# Mutating a minibinder against a cyclin-dependent kinases regulatory subunit

The target is the cyclin-dependent kinases regulatory subunit from Alveolata.

Target sequence: MVHYPDEPVYSDKYEDDCFEYRHVLLTKLMTQEVKSLLQKRPKELLYESDWRNLGVQQSRGWQHYLLHKPEPHVLLFRRPLGTDPQTGKPPKHWKPPSDGRASVPVTAER

Starting binder sequence: MKERVLRQAKRNVRNEIALLENVDPGRLRGVLRFILARLKETAAAMERYGVSEEEIERVLARGLAAMDLAYDEMDDSLRREYDRLRERYRR

A model of the two together, with the target as the first chain:
Amino acid sequence: MVHYPDEPVYSDKYEDDCFEYRHVLLTKLMTQEVKSLLQKRPKELLYESDWRNLGVQQSRGWQHYLLHKPEPHVLLFRRPLGTDPQTGKPPKHWKPPSDGRASVPVTAER
Amino acid sequence: MKERVLRQAKRNVRNEIALLENVDPGRLRGVLRFILARLKETAAAMERYGVSEEEIERVLARGLAAMDLAYDEMDDSLRREYDRLRERYRR
Repeated sequence: MVHYPDEPVYSDKYEDDCFEYRHVLLTKLMTQEVKSLLQKRPKELLYESDWRNLGVQQSRGWQHYLLHKPEPHVLLFRRPLGTDPQTGKPPKHWKPPSDGRASVPVTAER
Repeated sequence: MKERVLRQAKRNVRNEIALLENVDPGRLRGVLRFILARLKETAAAMERYGVSEEEIERVLARGLAAMDLAYDEMDDSLRREYDRLRERYRR
């Protein structure tokens, strides 16, 4: 049985040399809304407007980058390291990971 | 209470292994960071409920083994953080 928090729980941030990351644990009700929203999406990812409308409260530039299917109540977010939290813009010098396997396009706002 | 925490911890670890086995290359570093964060959170929850370090290690064991297999995919900073966790729960 999955144990849902009564209110969203926000993890501390963690980072590598290219991104900062955070995960958010959703309530049961929010999770039901996520499942409904993603039912018809090929990528199974939330846009920024989606998770803000759900009630997730965080600064700008965060991208939902992965659906953790066994635990859909866990939203995984990342943004370019050094992103301006008020504008959501990455630093001018930001480069995608150099290993070639971890390239990430900038997510559309929709 | 202790039993619920142990059940949840075992479920978390199983789900994290499944996530790692199925993630595409472009998301792998983020997933490794996520799993490390979740293993730490899971260990801390068990500690708060009085679970011994020996039992915590047993609960985490399969997750640590999966992370061990992914060690070469970690960057240097992740390896340093992982090595600290691994040292604490080694057997």

Every structure and binding effect described here is a computed prediction, and none has been measured.

## p.Leu19Phe and p.Arg33Pro

Swapping in p.Leu19Phe and p.Arg33Pro is predicted to leave a far weaker binder. In the starting design, our first template, Leu19 on helix 1 rests against the target's Leu66 and His68. Binder Arg33, on helix 2, lies against target Tyr14, Glu15 and Tyr21 and hydrogen-bonds to the Glu15 backbone. The mutant cannot be placed reliably on the target. Proline probably disrupts helix 2, though the bulkier phenylalanine may contribute. Neither mutation is kept.

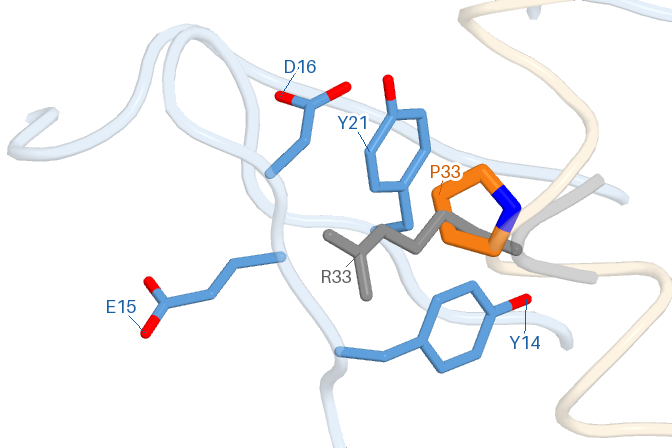
The p.Arg33Pro mutation overlaid on the template's pose, with the old side chain in gray, the new one in orange, and target Tyr14, Glu15, Asp16 and Tyr21 in blue. The close-ups each come from a single predicted structure, whose polar contacts are dashed; the description keeps to bonds found in a majority of the models.

## p.Arg27Ile and p.Asp75Tyr

Introduced into the template, p.Arg27Ile and p.Asp75Tyr produce essentially no change in predicted binding. On helix 2, isoleucine gives up Arg27's hydrogen bond to the backbone of target Tyr65 but still contacts Tyr65 and Leu66, suggesting that nonpolar packing is enough here. The binder's loop residue Asp75 only grazes target Asp16 and Asp17, and tyrosine finds no lasting partner. The template stays.

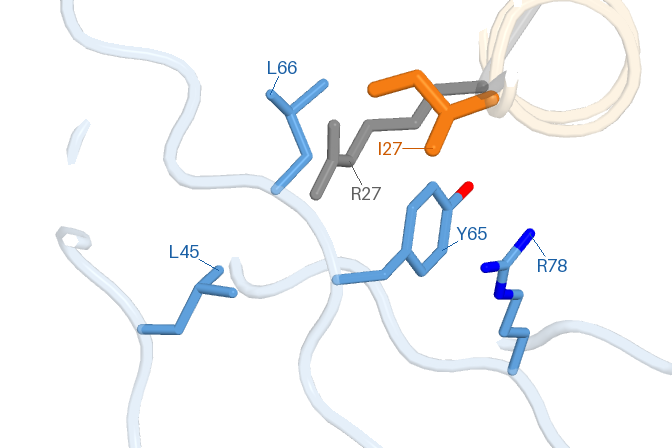
The p.Arg27Ile mutation beside target Leu45, Tyr65, Leu66 and Arg78.

## p.Val31Asp and p.Phe34Met

For p.Val31Asp and p.Phe34Met, the predicted binding verdict is strongly unfavorable. On the template's helix 2, Phe34 nestles among target His23, His68, Val74 and Leu76, while Val31 brushes target Tyr65 and Leu66. No convincing complex emerges for the mutant, which is discarded. Losing the aromatic ring could be costly, as could placing a charge beside a largely nonpolar surface.

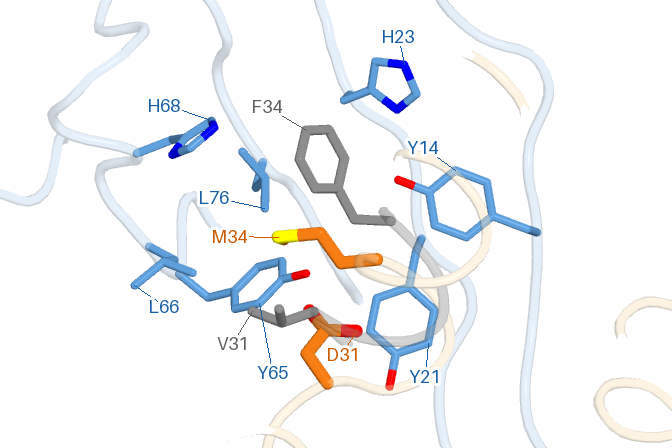
The p.Phe34Met and p.Val31Asp mutations overlaid on the template's pose, near target His23, Tyr65, Leu66, His68 and Leu76.

## p.Asn15Glu and p.Arg38Lys

Swapping in p.Asn15Glu and p.Arg38Lys is expected to weaken binding greatly. Binder Asn15, on helix 1, sits against target Pro70 and Glu71. Binder Arg38, on helix 2, forms a salt bridge with that same glutamate and leans on target His23. The mutant has no dependable bound position and is dropped. The new glutamate may repel Glu71, and lysine may not reproduce the reach of arginine's broad, flat charged group.

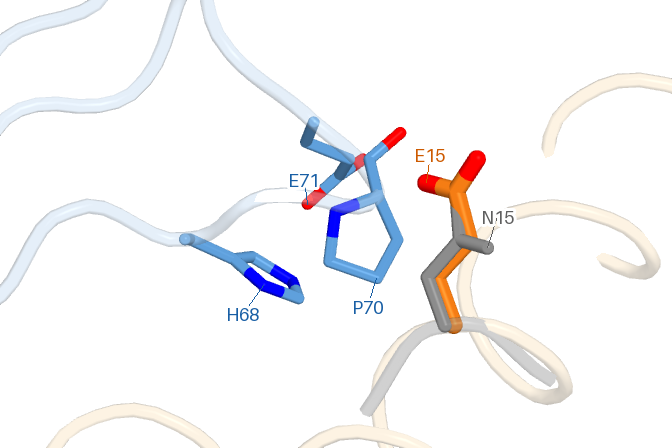
The p.Asn15Glu mutation beside target His68, Pro70 and Glu71.

## p.Asn15Ile and p.Arg38Asn

In the template, p.Asn15Ile and p.Arg38Asn produce a large loss in predicted binding. Asparagine is short and neutral, so it cannot replace the salt bridge to target Glu71, and isoleucine removes a polar group beside the same residue. Either could explain why the mutant's placement becomes uncertain. The template is unchanged.

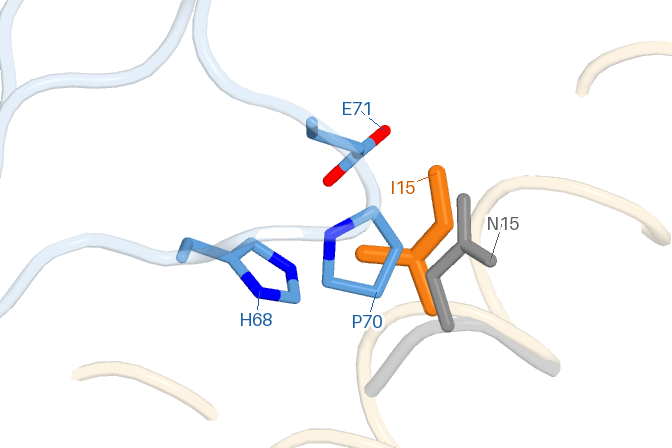
The p.Asn15Ile mutation overlaid on the template's pose, with target His68, Pro70 and Glu71.

## p.Phe34Ser and p.Arg38Lys

The computed binding verdict on p.Phe34Ser and p.Arg38Lys is strongly unfavorable. Serine is too small to cover the patch around target Val74 and Leu76 as phenylalanine does, while lysine alters the partner of target Glu71. With no trustworthy complex to inspect, these likely costs cannot be separated. Both mutations are set aside.

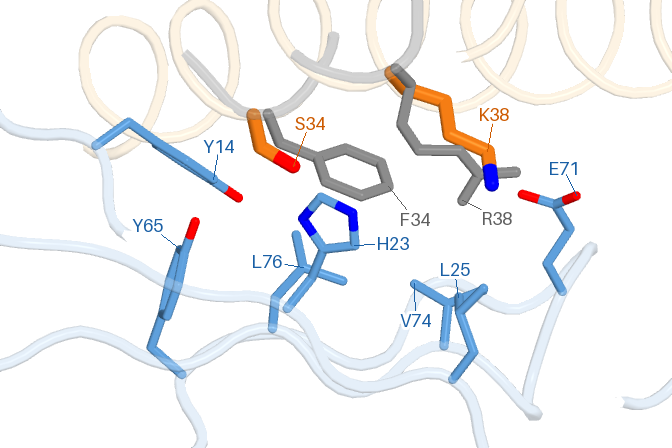
The p.Phe34Ser and p.Arg38Lys mutations overlaid on the template's pose, near target His23, Glu71, Val74 and Leu76.

## p.Gln8Asn and p.Asp75Gly

Swapping in p.Gln8Asn and p.Asp75Gly is predicted to leave a weaker binder. On helix 1, Asn8 skims target Met1 and His3 just as Gln8 does. Glycine loses the loop's faint contact with target Asp16 and Asp17, and elsewhere binder Arg33 stops packing against target Glu15. Tyrosine at position 75 also loses the loop contact without an evident penalty, so added flexibility is one alternative explanation. The template stays.

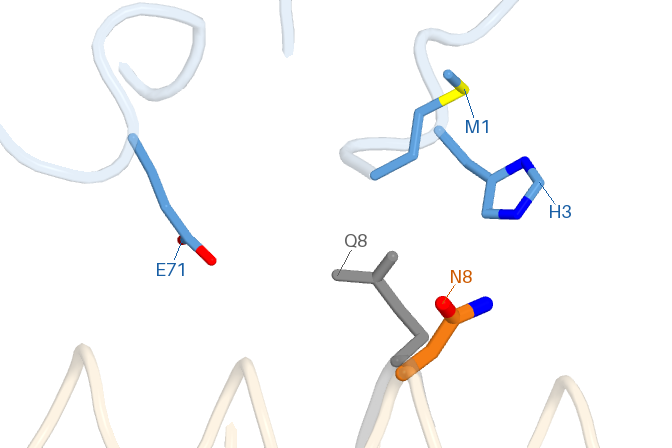
The p.Gln8Asn mutation beside target Met1, His3 and Glu71.

## p.Gln8Arg and p.Arg33Pro

Introduced into the template, p.Gln8Arg and p.Arg33Pro produce a steep drop in modelled binding. Binder Gln8 has only glancing contacts to lose, whereas Arg33 lies along target Tyr14, Glu15 and Tyr21. Once again, a mutant carrying Pro33 finds no reliable fit and is dropped. Proline lacks the backbone hydrogen that helps hold a helix together, making it the likelier cause.

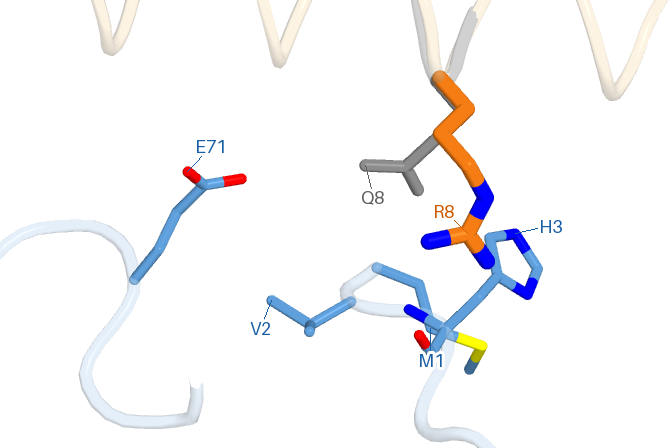
The p.Gln8Arg mutation overlaid on the template's pose, with target Met1, Val2, His3 and Glu71.

## p.Phe34Trp and p.Asp75Ile

For p.Phe34Trp and p.Asp75Ile, the predicted binding verdict is strongly unfavorable. Tryptophan remains aromatic, but its double ring may be too large for the space between target His23, His68, Val74 and Leu76. Isoleucine could also strain the binder's loop. The mutant's bound arrangement is unresolved, and neither mutation is kept.

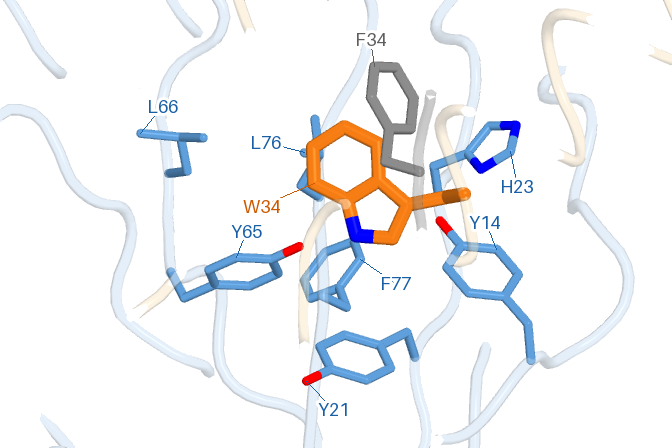
The p.Phe34Trp mutation overlaid on the template's pose, among target Tyr14, Tyr21, His23, Tyr65 and Leu76.

## p.Arg33Leu and p.Glu73Phe

Swapping in p.Arg33Leu and p.Glu73Phe is predicted to make a stronger binder. Leu33 keeps the packing against target Tyr14 and Tyr21, although arginine's contacts with target Glu15 are absent in this model. Leucine favors helices, and its nonpolar surface plausibly suits the tyrosine rings. Position 73, on binder helix 3, has no persistent target contact before or after, but an indirect contribution remains possible. This mutant becomes the template.

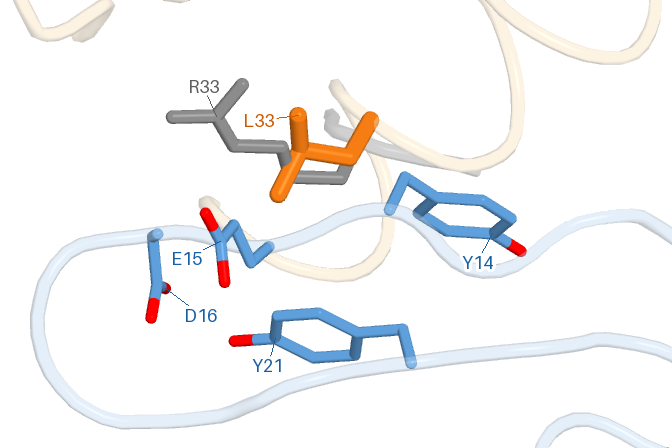
The p.Arg33Leu mutation beside target Tyr14, Glu15, Asp16 and Tyr21.

## p.Leu19Arg and p.Gly26Asn

Added to the new template, p.Leu19Arg and p.Gly26Asn produce a large loss in predicted binding. Binder Leu19 rests on target His68, and the backbone of Gly26, on helix 2, hydrogen-bonds to target Arg78. The mutant has no clear docking position. Arginine brings charge to a packing contact, and asparagine may crowd a spot where glycine allows a close approach. Neither is carried forward.

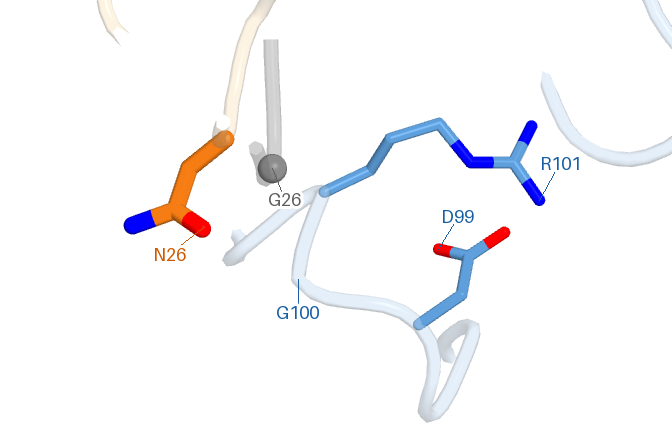
The p.Gly26Asn mutation beside target Asp99, Gly100 and Arg101.

## p.Leu36His and p.Ala61Ser

The computed binding verdict on p.Leu36His and p.Ala61Ser is strongly favorable. Neither position 36 on helix 2 nor position 61 on helix 3 consistently touches the target, before or after, so direct contacts do not explain the gain. The more polar side chains might adjust how the binder's helices sit together, but that is conjecture. Both mutations join the template.

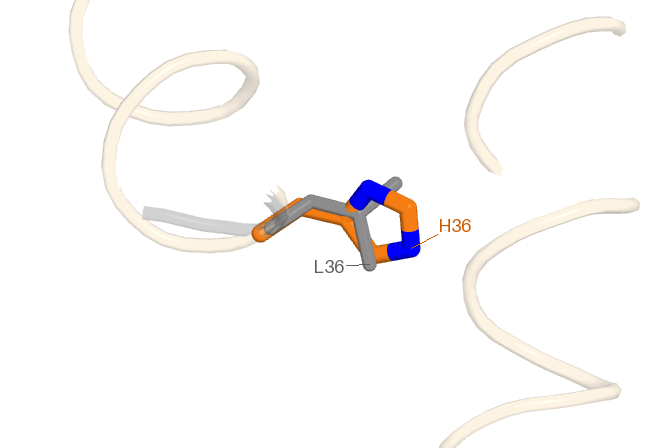
The p.Leu36His mutation, with no target residue close enough to be drawn.

## p.Gly26Tyr and p.Gly30Lys

Swapping in p.Gly26Tyr and p.Gly30Lys is expected to leave a much weaker binder. Both glycines lie on helix 2, with Gly26 just reaching target Arg78, Gly100, Arg101 and Val104, and Gly30 skimming target Tyr14, Tyr21 and Tyr65. Light contact need not mean spare room, and large side chains here may hold the helix away from the target. The mutant cannot be docked with confidence and is discarded.

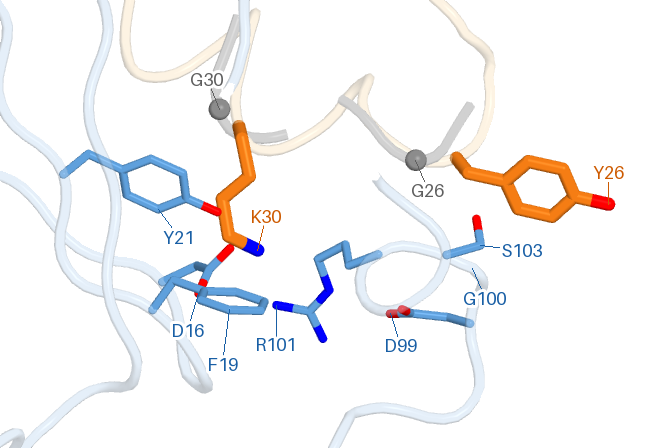
The p.Gly30Lys and p.Gly26Tyr mutations overlaid on the template's pose, near target Asp16, Phe19, Tyr21, Gly100 and Arg101.

## p.Gly30Phe and p.Leu33Val

Introduced into the template, p.Gly30Phe and p.Leu33Val produce a sharp fall in predicted binding. The template's Leu33 now contacts target Glu15 as well as Tyr14 and Tyr21. Valine is shorter and less comfortable in a helix, while phenylalanine at binder position 30 probably crowds the same tyrosines. No credible complex results, and the template stays.

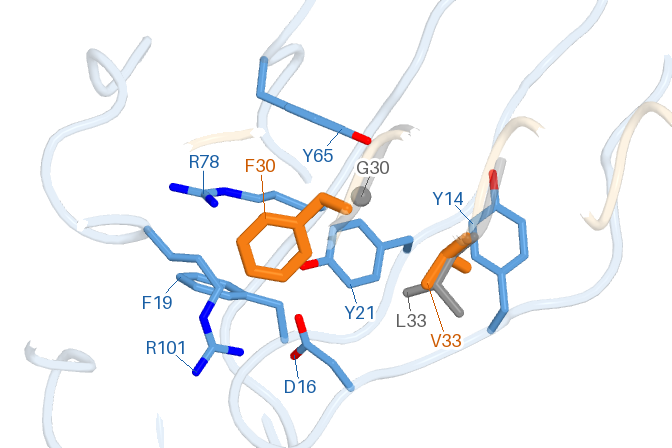
The p.Leu33Val and p.Gly30Phe mutations overlaid on the template's pose, near target Tyr14, Tyr21, Tyr65 and Arg78.

## p.Gln8Leu and p.Arg38Lys

For p.Gln8Leu and p.Arg38Lys, the modelled binding verdict is strongly unfavorable. The binder shifts on the target. Position 8 trades a hydrogen bond to the backbone of target His3 for contact with target Asp17. Lys38 leaves arginine's partners, His23 and Glu71, and forms a salt bridge with target Asp16, close to the like charge of target Arg101.

Binder Asn15, Phe34 and Ala37 also lose their respective contacts with target Pro70, His68 and Tyr14. The new salt bridge apparently cannot make up for this disruption, and the mutant is dropped.

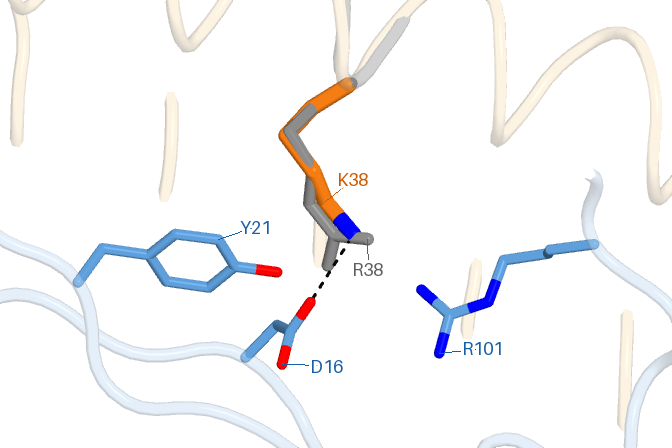
The p.Arg38Lys mutation with the template overlaid on the mutant's pose, beside target Asp16, Tyr21 and Arg101.

## p.Asn12Lys and p.Arg27Val

Swapping in p.Asn12Lys and p.Arg27Val is predicted to leave about as good a binder. On helix 1, Lys12 only grazes target Glu71, as asparagine does. Val27 keeps the packing against target Tyr65, Leu66 and Val104 without arginine's hydrogen bond, echoing the isoleucine mutant. Elsewhere, binder Arg11 gains contact with target Val2 and binder Asn15 hydrogen-bonds to Glu71, while binder Gln8 loses its bond to target His3. These changes may cancel out. The template is retained.

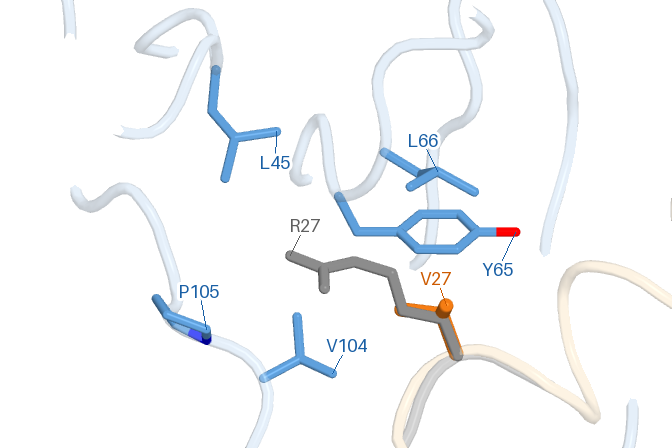
The p.Arg27Val mutation beside target Leu45, Tyr65, Leu66, Val104 and Pro105.

## p.Val31Thr and p.Arg38Lys

In the template, p.Val31Thr and p.Arg38Lys produce a large loss in computed binding. The binder moves again, so that position 31 brushes target His23 instead of Tyr65 and Leu66. Lys38 lies against target Tyr21 and pairs with Asp16 rather than Glu71, near the target's positive Arg101. Binder Gln8 loses its hydrogen bond to target His3, and binder Arg27 and Ala37 lose their packing against target Tyr65 and Tyr14. The repeated shift points toward the lysine, although it is never tested alone. Neither mutation is kept.

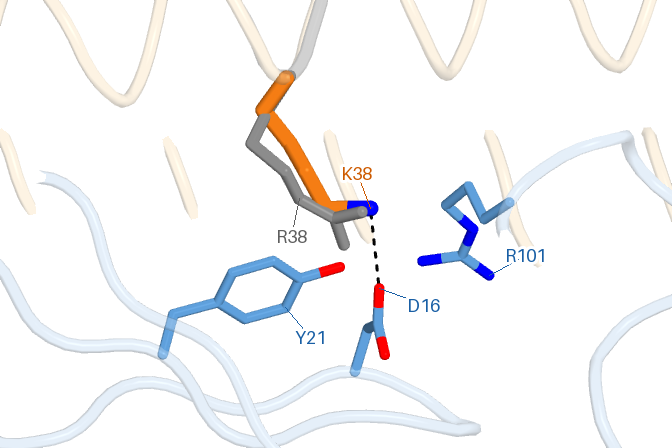
Target Asp16, Tyr21 and Arg101 around p.Arg38Lys, with the template overlaid on the mutant's pose.

## p.Asn12Arg and p.Leu60Ile

The predicted binding verdict on p.Asn12Arg and p.Leu60Ile is favorable. Arg12, like asparagine, makes only marginal contact with target Glu71, and position 60 on helix 3 has no sustained target contact in either form. Binder Asn15 gains a hydrogen bond to Glu71 as binder Gln8 loses its bond to target His3. That exchange, and a positive charge at position 12, also occur in the neutral Lys12 mutant, so the contacts do not fully explain the gain. Both mutations enter the template.

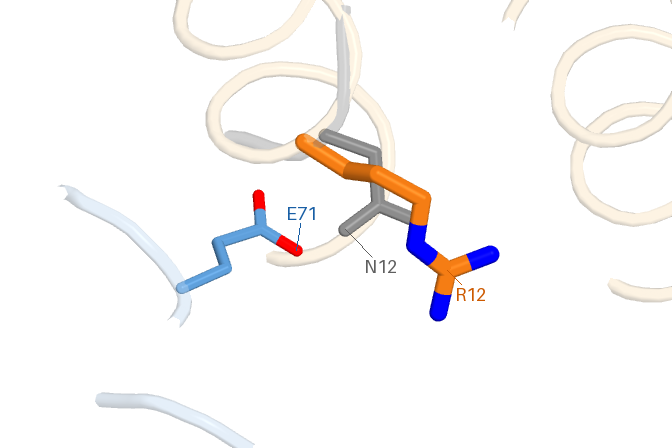
The p.Asn12Arg mutation beside target Glu71.

## p.Gln8Arg and p.Arg29Phe

Swapping in p.Gln8Arg and p.Arg29Phe is expected to leave a far weaker binder. Arg8 rests on target His3, as glutamine does. On helix 2, Phe29 preserves the packing against target Arg101 and removes a like-charge pairing there, but it forfeits Arg29's salt bridge with target Asp17. That loss is the most visible explanation, though Arg8 may share the cost. The template stays.

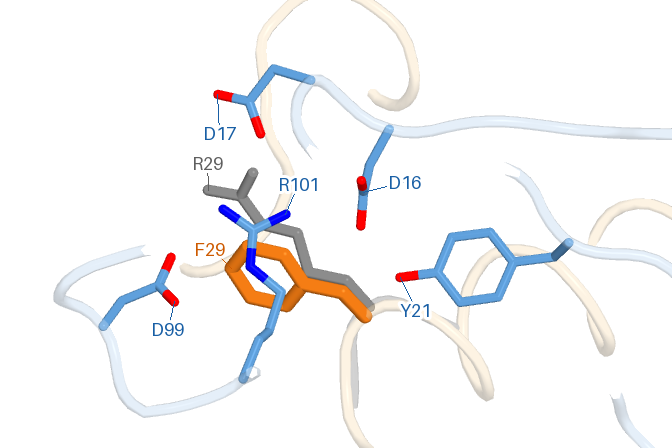
The p.Arg29Phe mutation beside target Asp16, Asp17, Tyr21, Asp99 and Arg101.

## The best design

The best design carries p.Asn12Arg, p.Arg33Leu, p.Leu36His, p.Leu60Ile, p.Ala61Ser and p.Glu73Phe. It is predicted to bind far better than the starting design, and its interface is modelled with confidence.

Final binder sequence: MKERVLRQAKRRVRNEIALLENVDPGRLRGVLLFIHARLKETAAAMERYGVSEEEIERVISRGLAAMDLAYDFMDDSLRREYDRLRERYRR

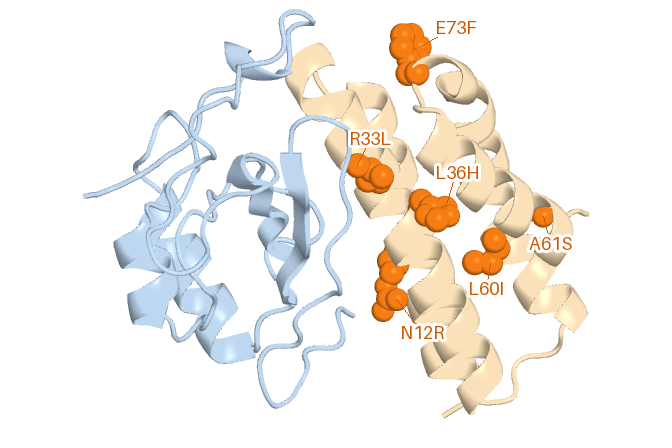
The whole final complex, with the target in pale blue, the binder in pale orange and the side chains that differ from the start as orange spheres.

## What this target wants from a binder

The predictions favor an interface carried by binder helix 2, with a closely fitted nonpolar center. Phe34 sits among target Tyr14, His23, His68, Val74 and Leu76. Beside it, binder Leu33 covers target Tyr14 and Tyr21, and the small Ala37 meets Tyr14. Polar contacts flank this center: binder Arg29 and Arg38 form salt bridges with target Asp17 and Glu71, and binder Glu41 hydrogen-bonds to target His23.

On helix 1, the predictions favor a polar, uncharged Asn15 beside target Pro70 and Glu71, and a nonpolar Leu19 against target His68. Binder position 27 is more permissive, with arginine, isoleucine and valine all packing against target Tyr65 and Leu66.

Because mutations come in pairs, individual causes remain inferences. Still, the predictions argue against proline at binder position 33, larger residues in place of Gly26 and Gly30, and the tested replacements for Arg29, Phe34 and Arg38, even one as conservative as lysine for Arg38. They also favor exploring beyond the interface, since the largest predicted gain comes from a pair of positions with no lasting target contact.